Engineer: An aspartate lies close to two histidines on a helix of our target, bacterial ribose 5-phosphate isomerase B. A 90-residue minibinder is modelled against that helix and a neighbouring strand and loop.

The target: MKIALGSDHRGDHAVTSLAKHLREQGHEVILVGPCDGQSRDYPDEAFLVAKSVTDGNADRGVLVCGSGNGICIAANKVAGARAAIGYSIEAAEMARRHNDANVICFSGDHSDINVIARSVDAFLRAEFEGGRHARRVKKIEAIERGEDPAKITATTRS

The starting binder: QFVAWPIGSDKDLDDFIKIETLYHIASFNEAIKNGESERTVKRHYDYTMDYWNHTGGFLKDKKLQAALKKKFEAAAEAYREYLKRVKRAR

Co-folded model of the target and the binder:
């Protein structure tokens, strides 16, 4: 798969380590980083990673910052991005299975790099289950368009 | 400005680690040169140490690794001298 990686200064060693890990797994990797020695702001990294995914230049995105929250919030402002916080290996897996997440976010301050790597592997391996989960994703897409998600009617029950 | 770095080889990863390490060292040295706050100088120093300690061992080019290690050691010495200056100014 093509994987785009981004971070702030508190997560840059984690995404560098992930790049090595994902290449060893046979993935194509794109790291986002400074080109001119300019200050690094996490919304800039979140934007580039999320746009790479929504434009089809990457299949999935991974973002790491201090707590993980701010970079996840920023990524979710890009239309078509669905970013989730990987607070555990299971949470990263469920983000794919239930929420069709295309970007996963981690805390650089509070996460072991080996746990992040395993969580990314689970995130990339898991498949969206569809069914009732697809209806909820359609409601999220309605919100992005400025529409009332309550107007999306249930088509099946599980 | 931010750039997408395709990582297709060990050399590409080495080049990325080199640029990130030099960026951190430059930011740390600039903070000292510009007289930024003690907190700001310490923050840049901590970023430099964290990055190098986690990623310096990944470098395949051992001449590059040795050269960057010398720059890392010089940054550590510069921080010790900075702290002496701050203590004397109190």
């Amino acid at each position: 798969m093509k994987i785009a990686l981004g971070s702030d200064h508190r997560g840059d060693h984690a995404v560098t380590s992930l790049a090595k890990h994902l290449r060893e797994q046979g993935h194509e990797v794109i790291l986002v980083g400074p080109c001119d020695g300019q200050s690094r702001d996490y919304p800039d990294e979140a934007f580039l990673v999320a746009k790479s995914v929504t434009d089809g230049n990457a299949d999935r995105g991974v973002l790491v910052c201090g707590s993980g929250n701010g970079i996840c919030i920023a990524a979710n402002k890009v239309a078509g991005a669905r970013a989730a916080i990987g607070y555990s290996i299971e949470a990263a897996e469920m983000a794919r299975r239930h929420n069709d997440a295309n970007v996963i976010c981690f805390s650089g301050d509070h996460s072991d790099i080996n746990v992040i790597a395993r969580s990314v592997d689970a995130f990339l391996r898991a498949e969206f289950e569809g069914g009732r989960h697809a209806r909820r994703v359609k409601k999220i897409e309605a919100i992005e368009r400025g529409e009332d998600p309550a107007k999306i009617t249930a088509t099946t029950r599980s | 400005q931010f750039v997408a770095w395709p990582i297709g080889s060990d050399k590409d990863l080495d080049d990325f680690i080199k640029i990130e390490t030099l960026y951190h060292i430059a930011s740390f040295n600039e903070a000292i040169k510009n007289g930024e706050s003690e907190r700001t100088v310490k923050r840049h120093y901590d970023y430099t140490m964290d990055y190098w300690n986690h990623t310096g061992g990944f470098l395949k080019d051992k001449k590059l690794q040795a050269a960057l290690k010398k720059k890392f050691e010089a940054a550590a010495e510069a921080y010790r001298e900075y702290l002496k200056r701050v203590k004397r100014a109190r």

Analyst: Every structure here, and every verdict on binding, is computed rather than measured.

Engineer: Does the binder gain or lose affinity with A4L?

Analyst: It gains predicted affinity. Ala4, on the binder's strand, only grazes target Ile30 and Leu31. The longer leucine rests against Ile30, probably burying more nonpolar surface, and binder Trp5 picks up contact with target Gly33. A4L is carried forward.

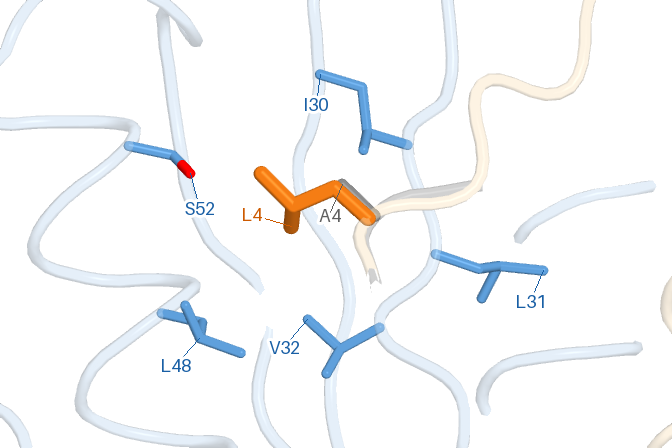
A4L near target Ile30 and Leu31, with the old side chain gray, the new one orange and target residues blue. These views use one predicted model apiece and draw its polar contacts as dashes; the text follows the consensus of the predictions, so the two can differ.

Engineer: Would adding I7L+D10A be a gain or a loss?

Analyst: A large predicted loss. The binder's loop residue Ile7 nestles against target Arg23, Val29 and Leu31, while Asp10, on its first helix, forms a salt bridge with that arginine. Alanine cannot keep the bridge, and leucine branches differently. The design has no reliable placement, and either replacement could be responsible.

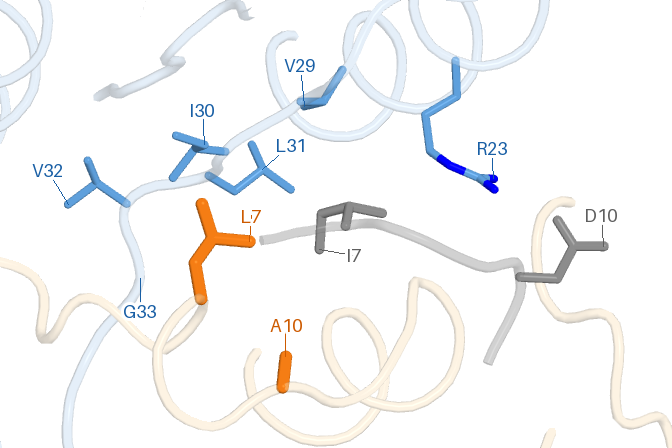
I7L+D10A overlaid on the earlier pose, near target Arg23, Val29 and Leu31.

Engineer: Is D10A+H54F something I'd regret ordering?

Analyst: Probably; predicted binding gets far worse. The bridging aspartate goes again, and His54, which meets target His13 from the binder's second helix, becomes a nonpolar ring. No convincing complex emerges. Sharing D10A with the previous design casts suspicion on that replacement without isolating it.

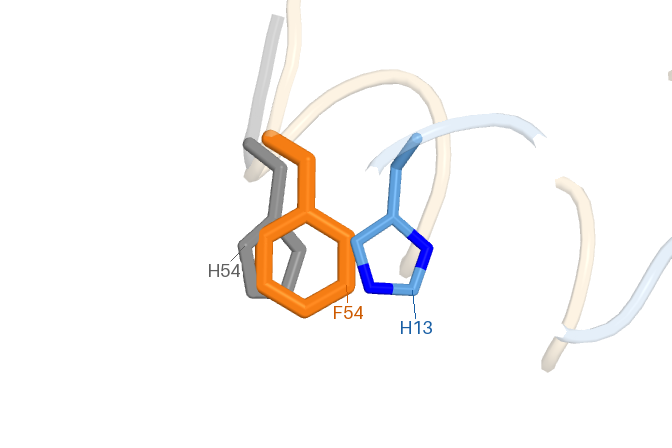
H54F overlaid on the earlier pose, beside target His13.

Engineer: What's F16I+Y51A likely to do to binding?

Analyst: Likely diminish it sharply, the predictions say. Phe16, on the binder's first helix, covers target Leu31, Val32 and Gly33. Tyr51, on the second, lies against target Asp12, His13 and Thr16, hydrogen-bonding to the threonine. Removing both rings plausibly weakens both helices' hold, though the resulting arrangement is uncertain.

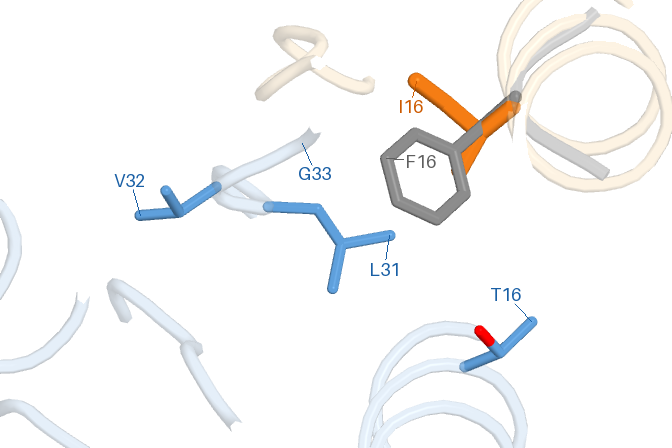
F16I overlaid on the earlier pose, near target Leu31, Val32 and Gly33.

Engineer: Does F2W+D10P gain or lose affinity against the best design so far?

Analyst: It loses a great deal of predicted affinity, and the binder sits differently. Its strand residue Phe2 touches target Val32, Ser39 and Arg40, whereas tryptophan finds no lasting partner. Binder Pro10 meets target Leu48 in place of the bridge to Arg23. Added bulk, lost charge or proline's rigid backbone could each contribute.

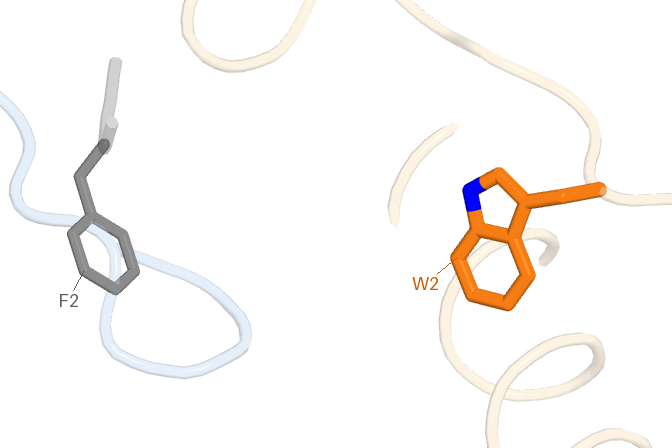
F2W with the old binder overlaid on the new pose and no target residue near enough to draw.

Engineer: Would I17N be a gain or a loss?

Analyst: A large computed loss. Ile17, on the binder's first helix, leans on target Thr16, and with asparagine the binder cannot be placed dependably. Because this replacement stands alone, it suggests that the spot needs nonpolar packing, perhaps because an amide is costly to shield from water.

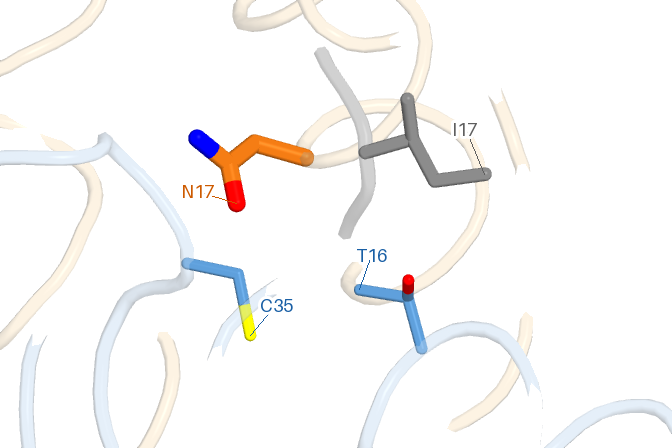
I17N with target Thr16 and Cys35.

Engineer: Would I regret ordering Q1N?

Analyst: Not really; predicted binding is about the same. The backbone of the binder's terminal Gln1 hydrogen-bonds to target Cys35 and Gln38, while asparagine holds no consistent contact. Those bonds seem dispensable. The best design so far still carries only A4L.

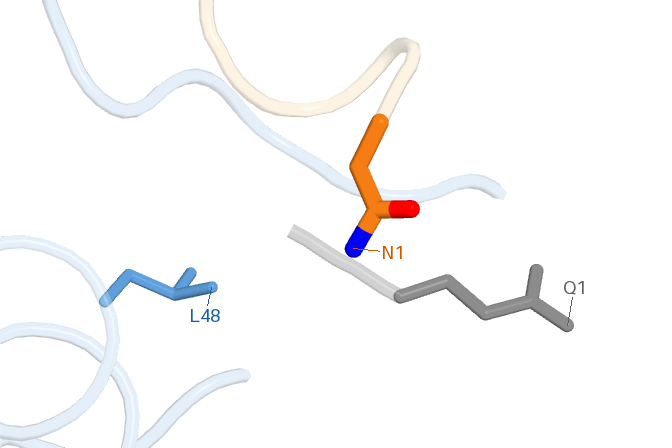
Q1N with target Leu48, the old binder overlaid on the new pose.

Engineer: What's F2D+E20N likely to do?

Analyst: Likely nothing much to modelled binding. Glu20, on the binder's first helix, bridges to target Arg40 but sits near the similarly negative Asp12. Asparagine hydrogen-bonds to that aspartate instead. Meanwhile, binder Asp2 has no stable partner, and binder Gln1 and Tyr23 lose hydrogen bonds to the target loop's backbone. Gains and losses may cancel, and neither replacement is kept.

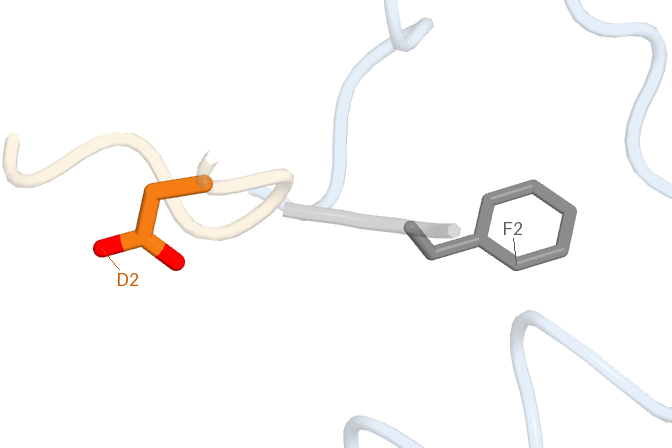
F2D with the old binder overlaid on the new pose and no target residue within drawing range.

Engineer: Does H24T gain or lose affinity?

Analyst: It loses heavily in the prediction. His24, on the binder's first helix, hydrogen-bonds to target Asp12. Threonine is probably too short to do the same, and its branching suits helices less well. There is no trustworthy bound structure to confirm either explanation.

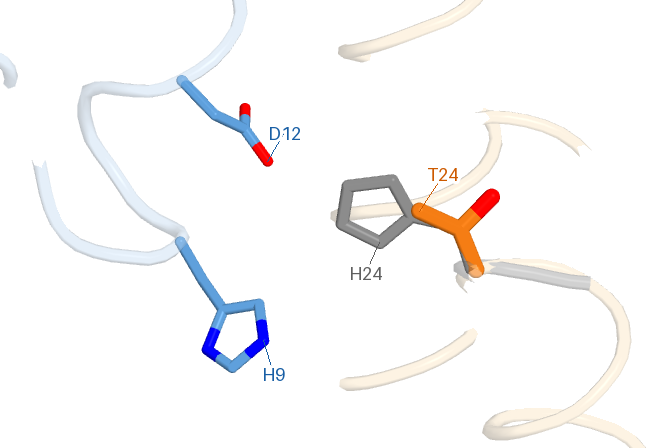
H24T overlaid on the earlier pose, near target His9 and Asp12.

Engineer: Would F2T be a gain or a loss?

Analyst: Neither one, as modelled. Threonine keeps the contact with target Val32 and trades Ser39 and Arg40 for Leu48. Binder Glu20 now presses on target Asp12, while binder Val3 loses its packing against target Cys35. The ring appears unnecessary, but F2T is not adopted.

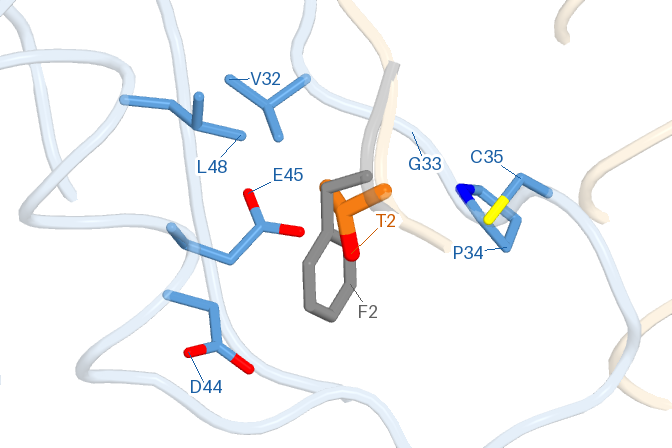
F2T with target Val32, Cys35 and Leu48 among its neighbours.

Engineer: Is F2N an order I'd regret?

Analyst: Not really; expected binding is essentially unchanged. Asparagine gives up the phenylalanine's contacts without settling into others, and binder Ile7 stops packing against target Val29. Again the ring seems to contribute little. A4L alone remains the best design so far.

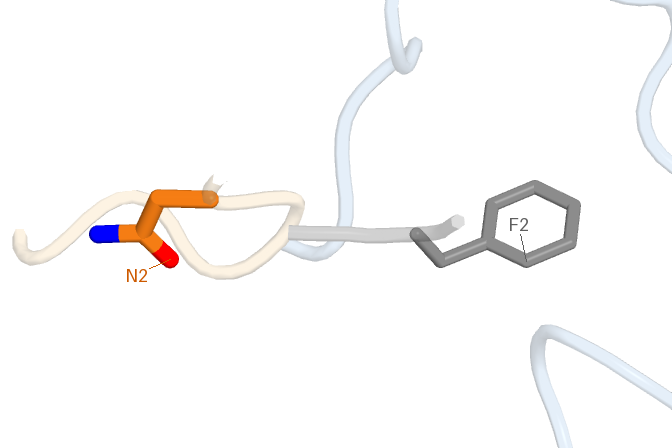
F2N with the old binder overlaid on the new pose and no target residue close enough to show.

Engineer: What's P6D+H54L likely to do?

Analyst: Likely diminish binding greatly, by the computation. Pro6, on the binder's strand, only brushes target Val29 and Ile30, so aspartate would bring charge near nonpolar side chains. Leucine removes the binder ring that meets target His13. Either could hurt, and the design finds no well-defined position.

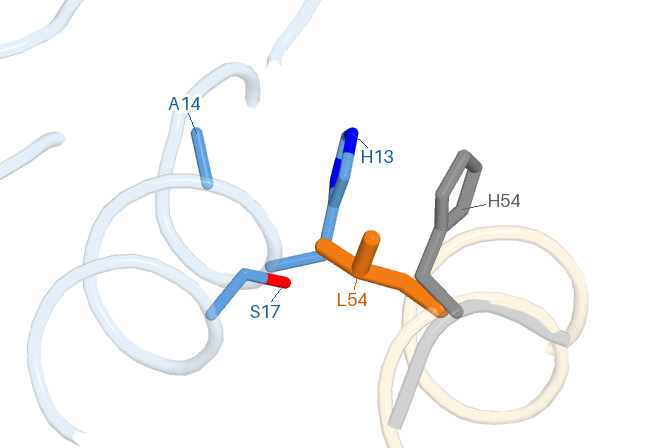
H54L overlaid on the earlier pose, near target His13, Ala14 and Ser17.

Engineer: Does I7Q+H54Y gain or lose affinity?

Analyst: It loses much of its predicted affinity. Glutamine puts a polar group where binder Ile7 meets target Val29 and Leu31, and tyrosine puts a larger ring by target His13. The new contacts are unresolved. Each design replacing binder His54 fares badly, but always with a second replacement that could explain it.

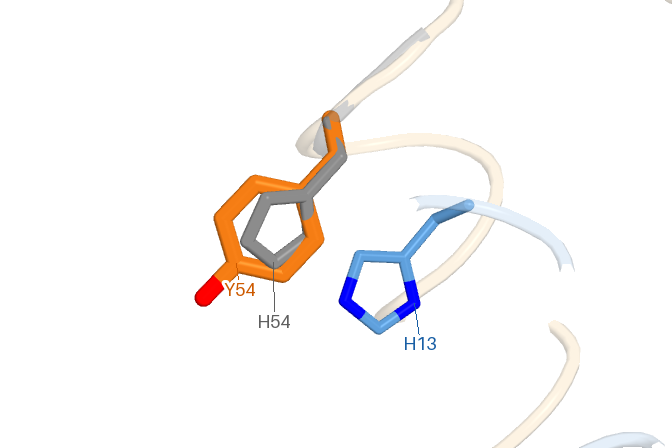
H54Y overlaid on the earlier pose, beside target His13.

Engineer: Would F2S+I19A be a gain or a loss?

Analyst: A predicted gain. Binder Ser2 replaces ring packing with hydrogen bonds to target Arg40 and Glu45, so a small hydroxyl may suit this charged patch. Binder Gln1 adds contacts with target Gln38 and Ser39, although binder Tyr23 loses its bond to the Gln38 backbone. Position 19, on the binder's first helix, only skims target Pro34 before and after. The contacts point toward serine, but neither replacement is isolated. Both join A4L.

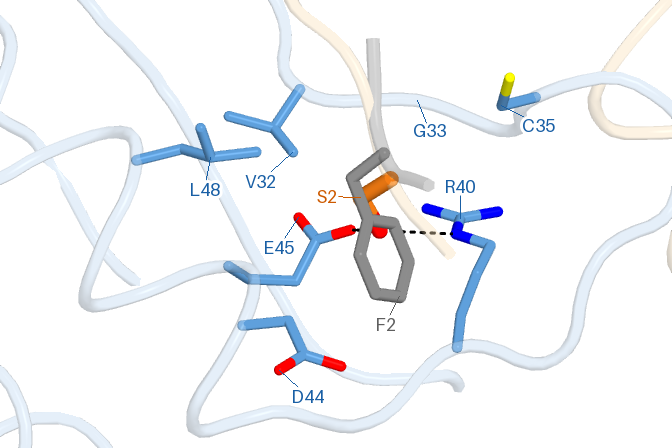
F2S with nearby target residues including Val32, Arg40 and Glu45.

Engineer: Would I regret adding I7M+F16I to that?

Analyst: Probably; computed binding falls steeply. Binder Ile7 and Phe16 both rest on target Leu31. A flexible methionine and a smaller isoleucine remain hydrophobic, yet give no credible docking. Shape may therefore matter along this target strand, though the two effects cannot be separated.

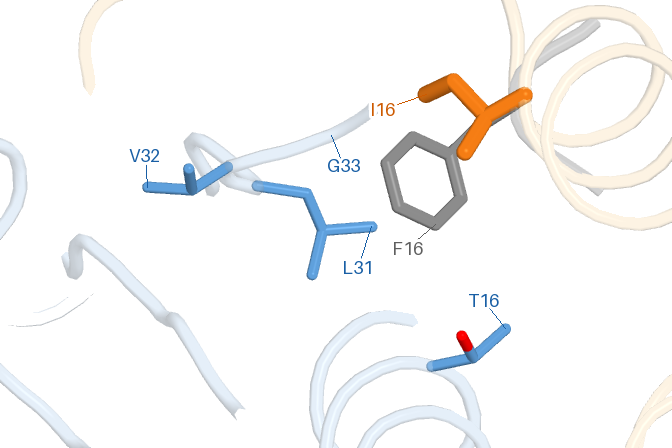
F16I overlaid on the earlier pose, with target Thr16, Leu31, Val32 and Gly33.

Engineer: What's L13F+Y23S likely to do?

Analyst: Likely nothing to predicted binding. Both sit on the binder's first helix. Phenylalanine keeps leucine's contact with target Lys20 and adds Thr16 and Leu31. Serine keeps tyrosine's contact with target Pro34 but gives up Gly37 and Arg40. Elsewhere, binder Phe58 reaches target Thr16, while binder Ser2 and Ile7 lose hydrogen bonds to target Arg40 and Arg23, respectively. These shifts may offset each other, and the pair is left out.

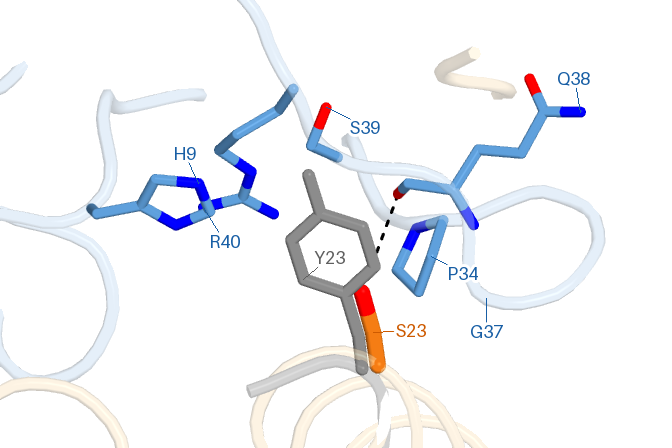
Y23S with target His9, Pro34 and Gly37 through Arg40.

Engineer: Does E20M gain or lose affinity?

Analyst: It gains predicted affinity and is kept. Binder Glu20 pairs with target Arg40 at the price of lying near target Asp12. Neutral methionine fits against both and retains contact with target Pro34. Binder Tyr23 gains a hydrogen bond to target His9, while binder Ser2 loses its bond to Arg40. Better packing and less repulsion probably outweigh the lost salt bridge. Removing the charge may not suffice, since E20N brings no gain, although F2D complicates that comparison.

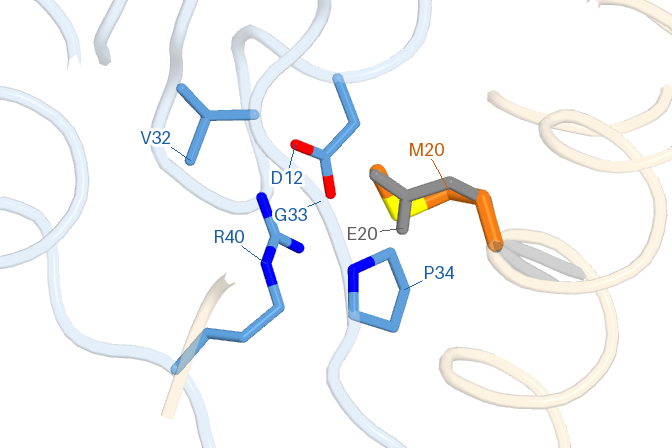
E20M with target Asp12, Pro34 and Arg40 among its neighbours.

Engineer: Which design comes out best overall?

Analyst: F2S+A4L+I19A+E20M, which has a confidently modelled interface and is predicted to bind far better than the start.

Its sequence: QSVLWPIGSDKDLDDFIKAMTLYHIASFNEAIKNGESERTVKRHYDYTMDYWNHTGGFLKDKKLQAALKKKFEAAAEAYREYLKRVKRAR

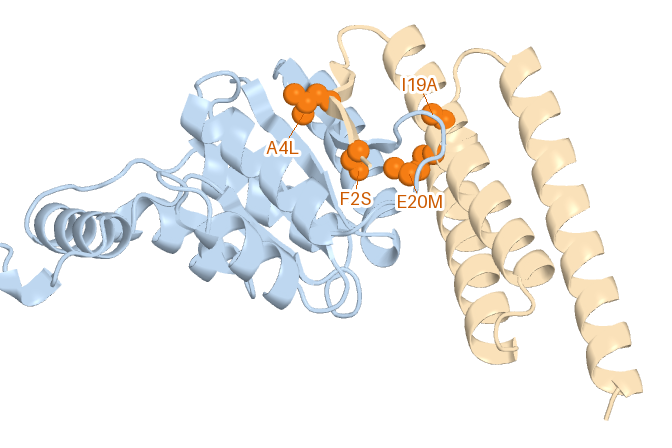
The final complex, with the target pale blue, the binder pale orange and side chains that differ from the start as orange spheres.

Engineer: So what does this target want from a binder?

Analyst: The predictions favor a binder whose Val3, Trp5 and Ile7 pair backbone to backbone with target Gly33, Leu31 and Val29, with a leucine at binder position 4 covering target Ile30. On the binder's first helix, single replacements support nonpolar Ile17 against target Thr16, hydrogen-bonding His24 toward target Asp12, and uncharged Met20 packed among target Asp12, Pro34 and Arg40.

Paired replacements argue less directly for keeping the binder's Ile7 and Phe16 against the target strand, its Asp10 opposite target Arg23, and its Tyr51 and His54 rings by target His13. The binder's tip is more tolerant, accepting asparagine at position 1 and several small polar residues at 2, with serine favored in combination with Ala19. The predictions discourage a polar amide at binder position 17, a short branched side chain at 24, and a negative charge at 20, beside the target's Asp12.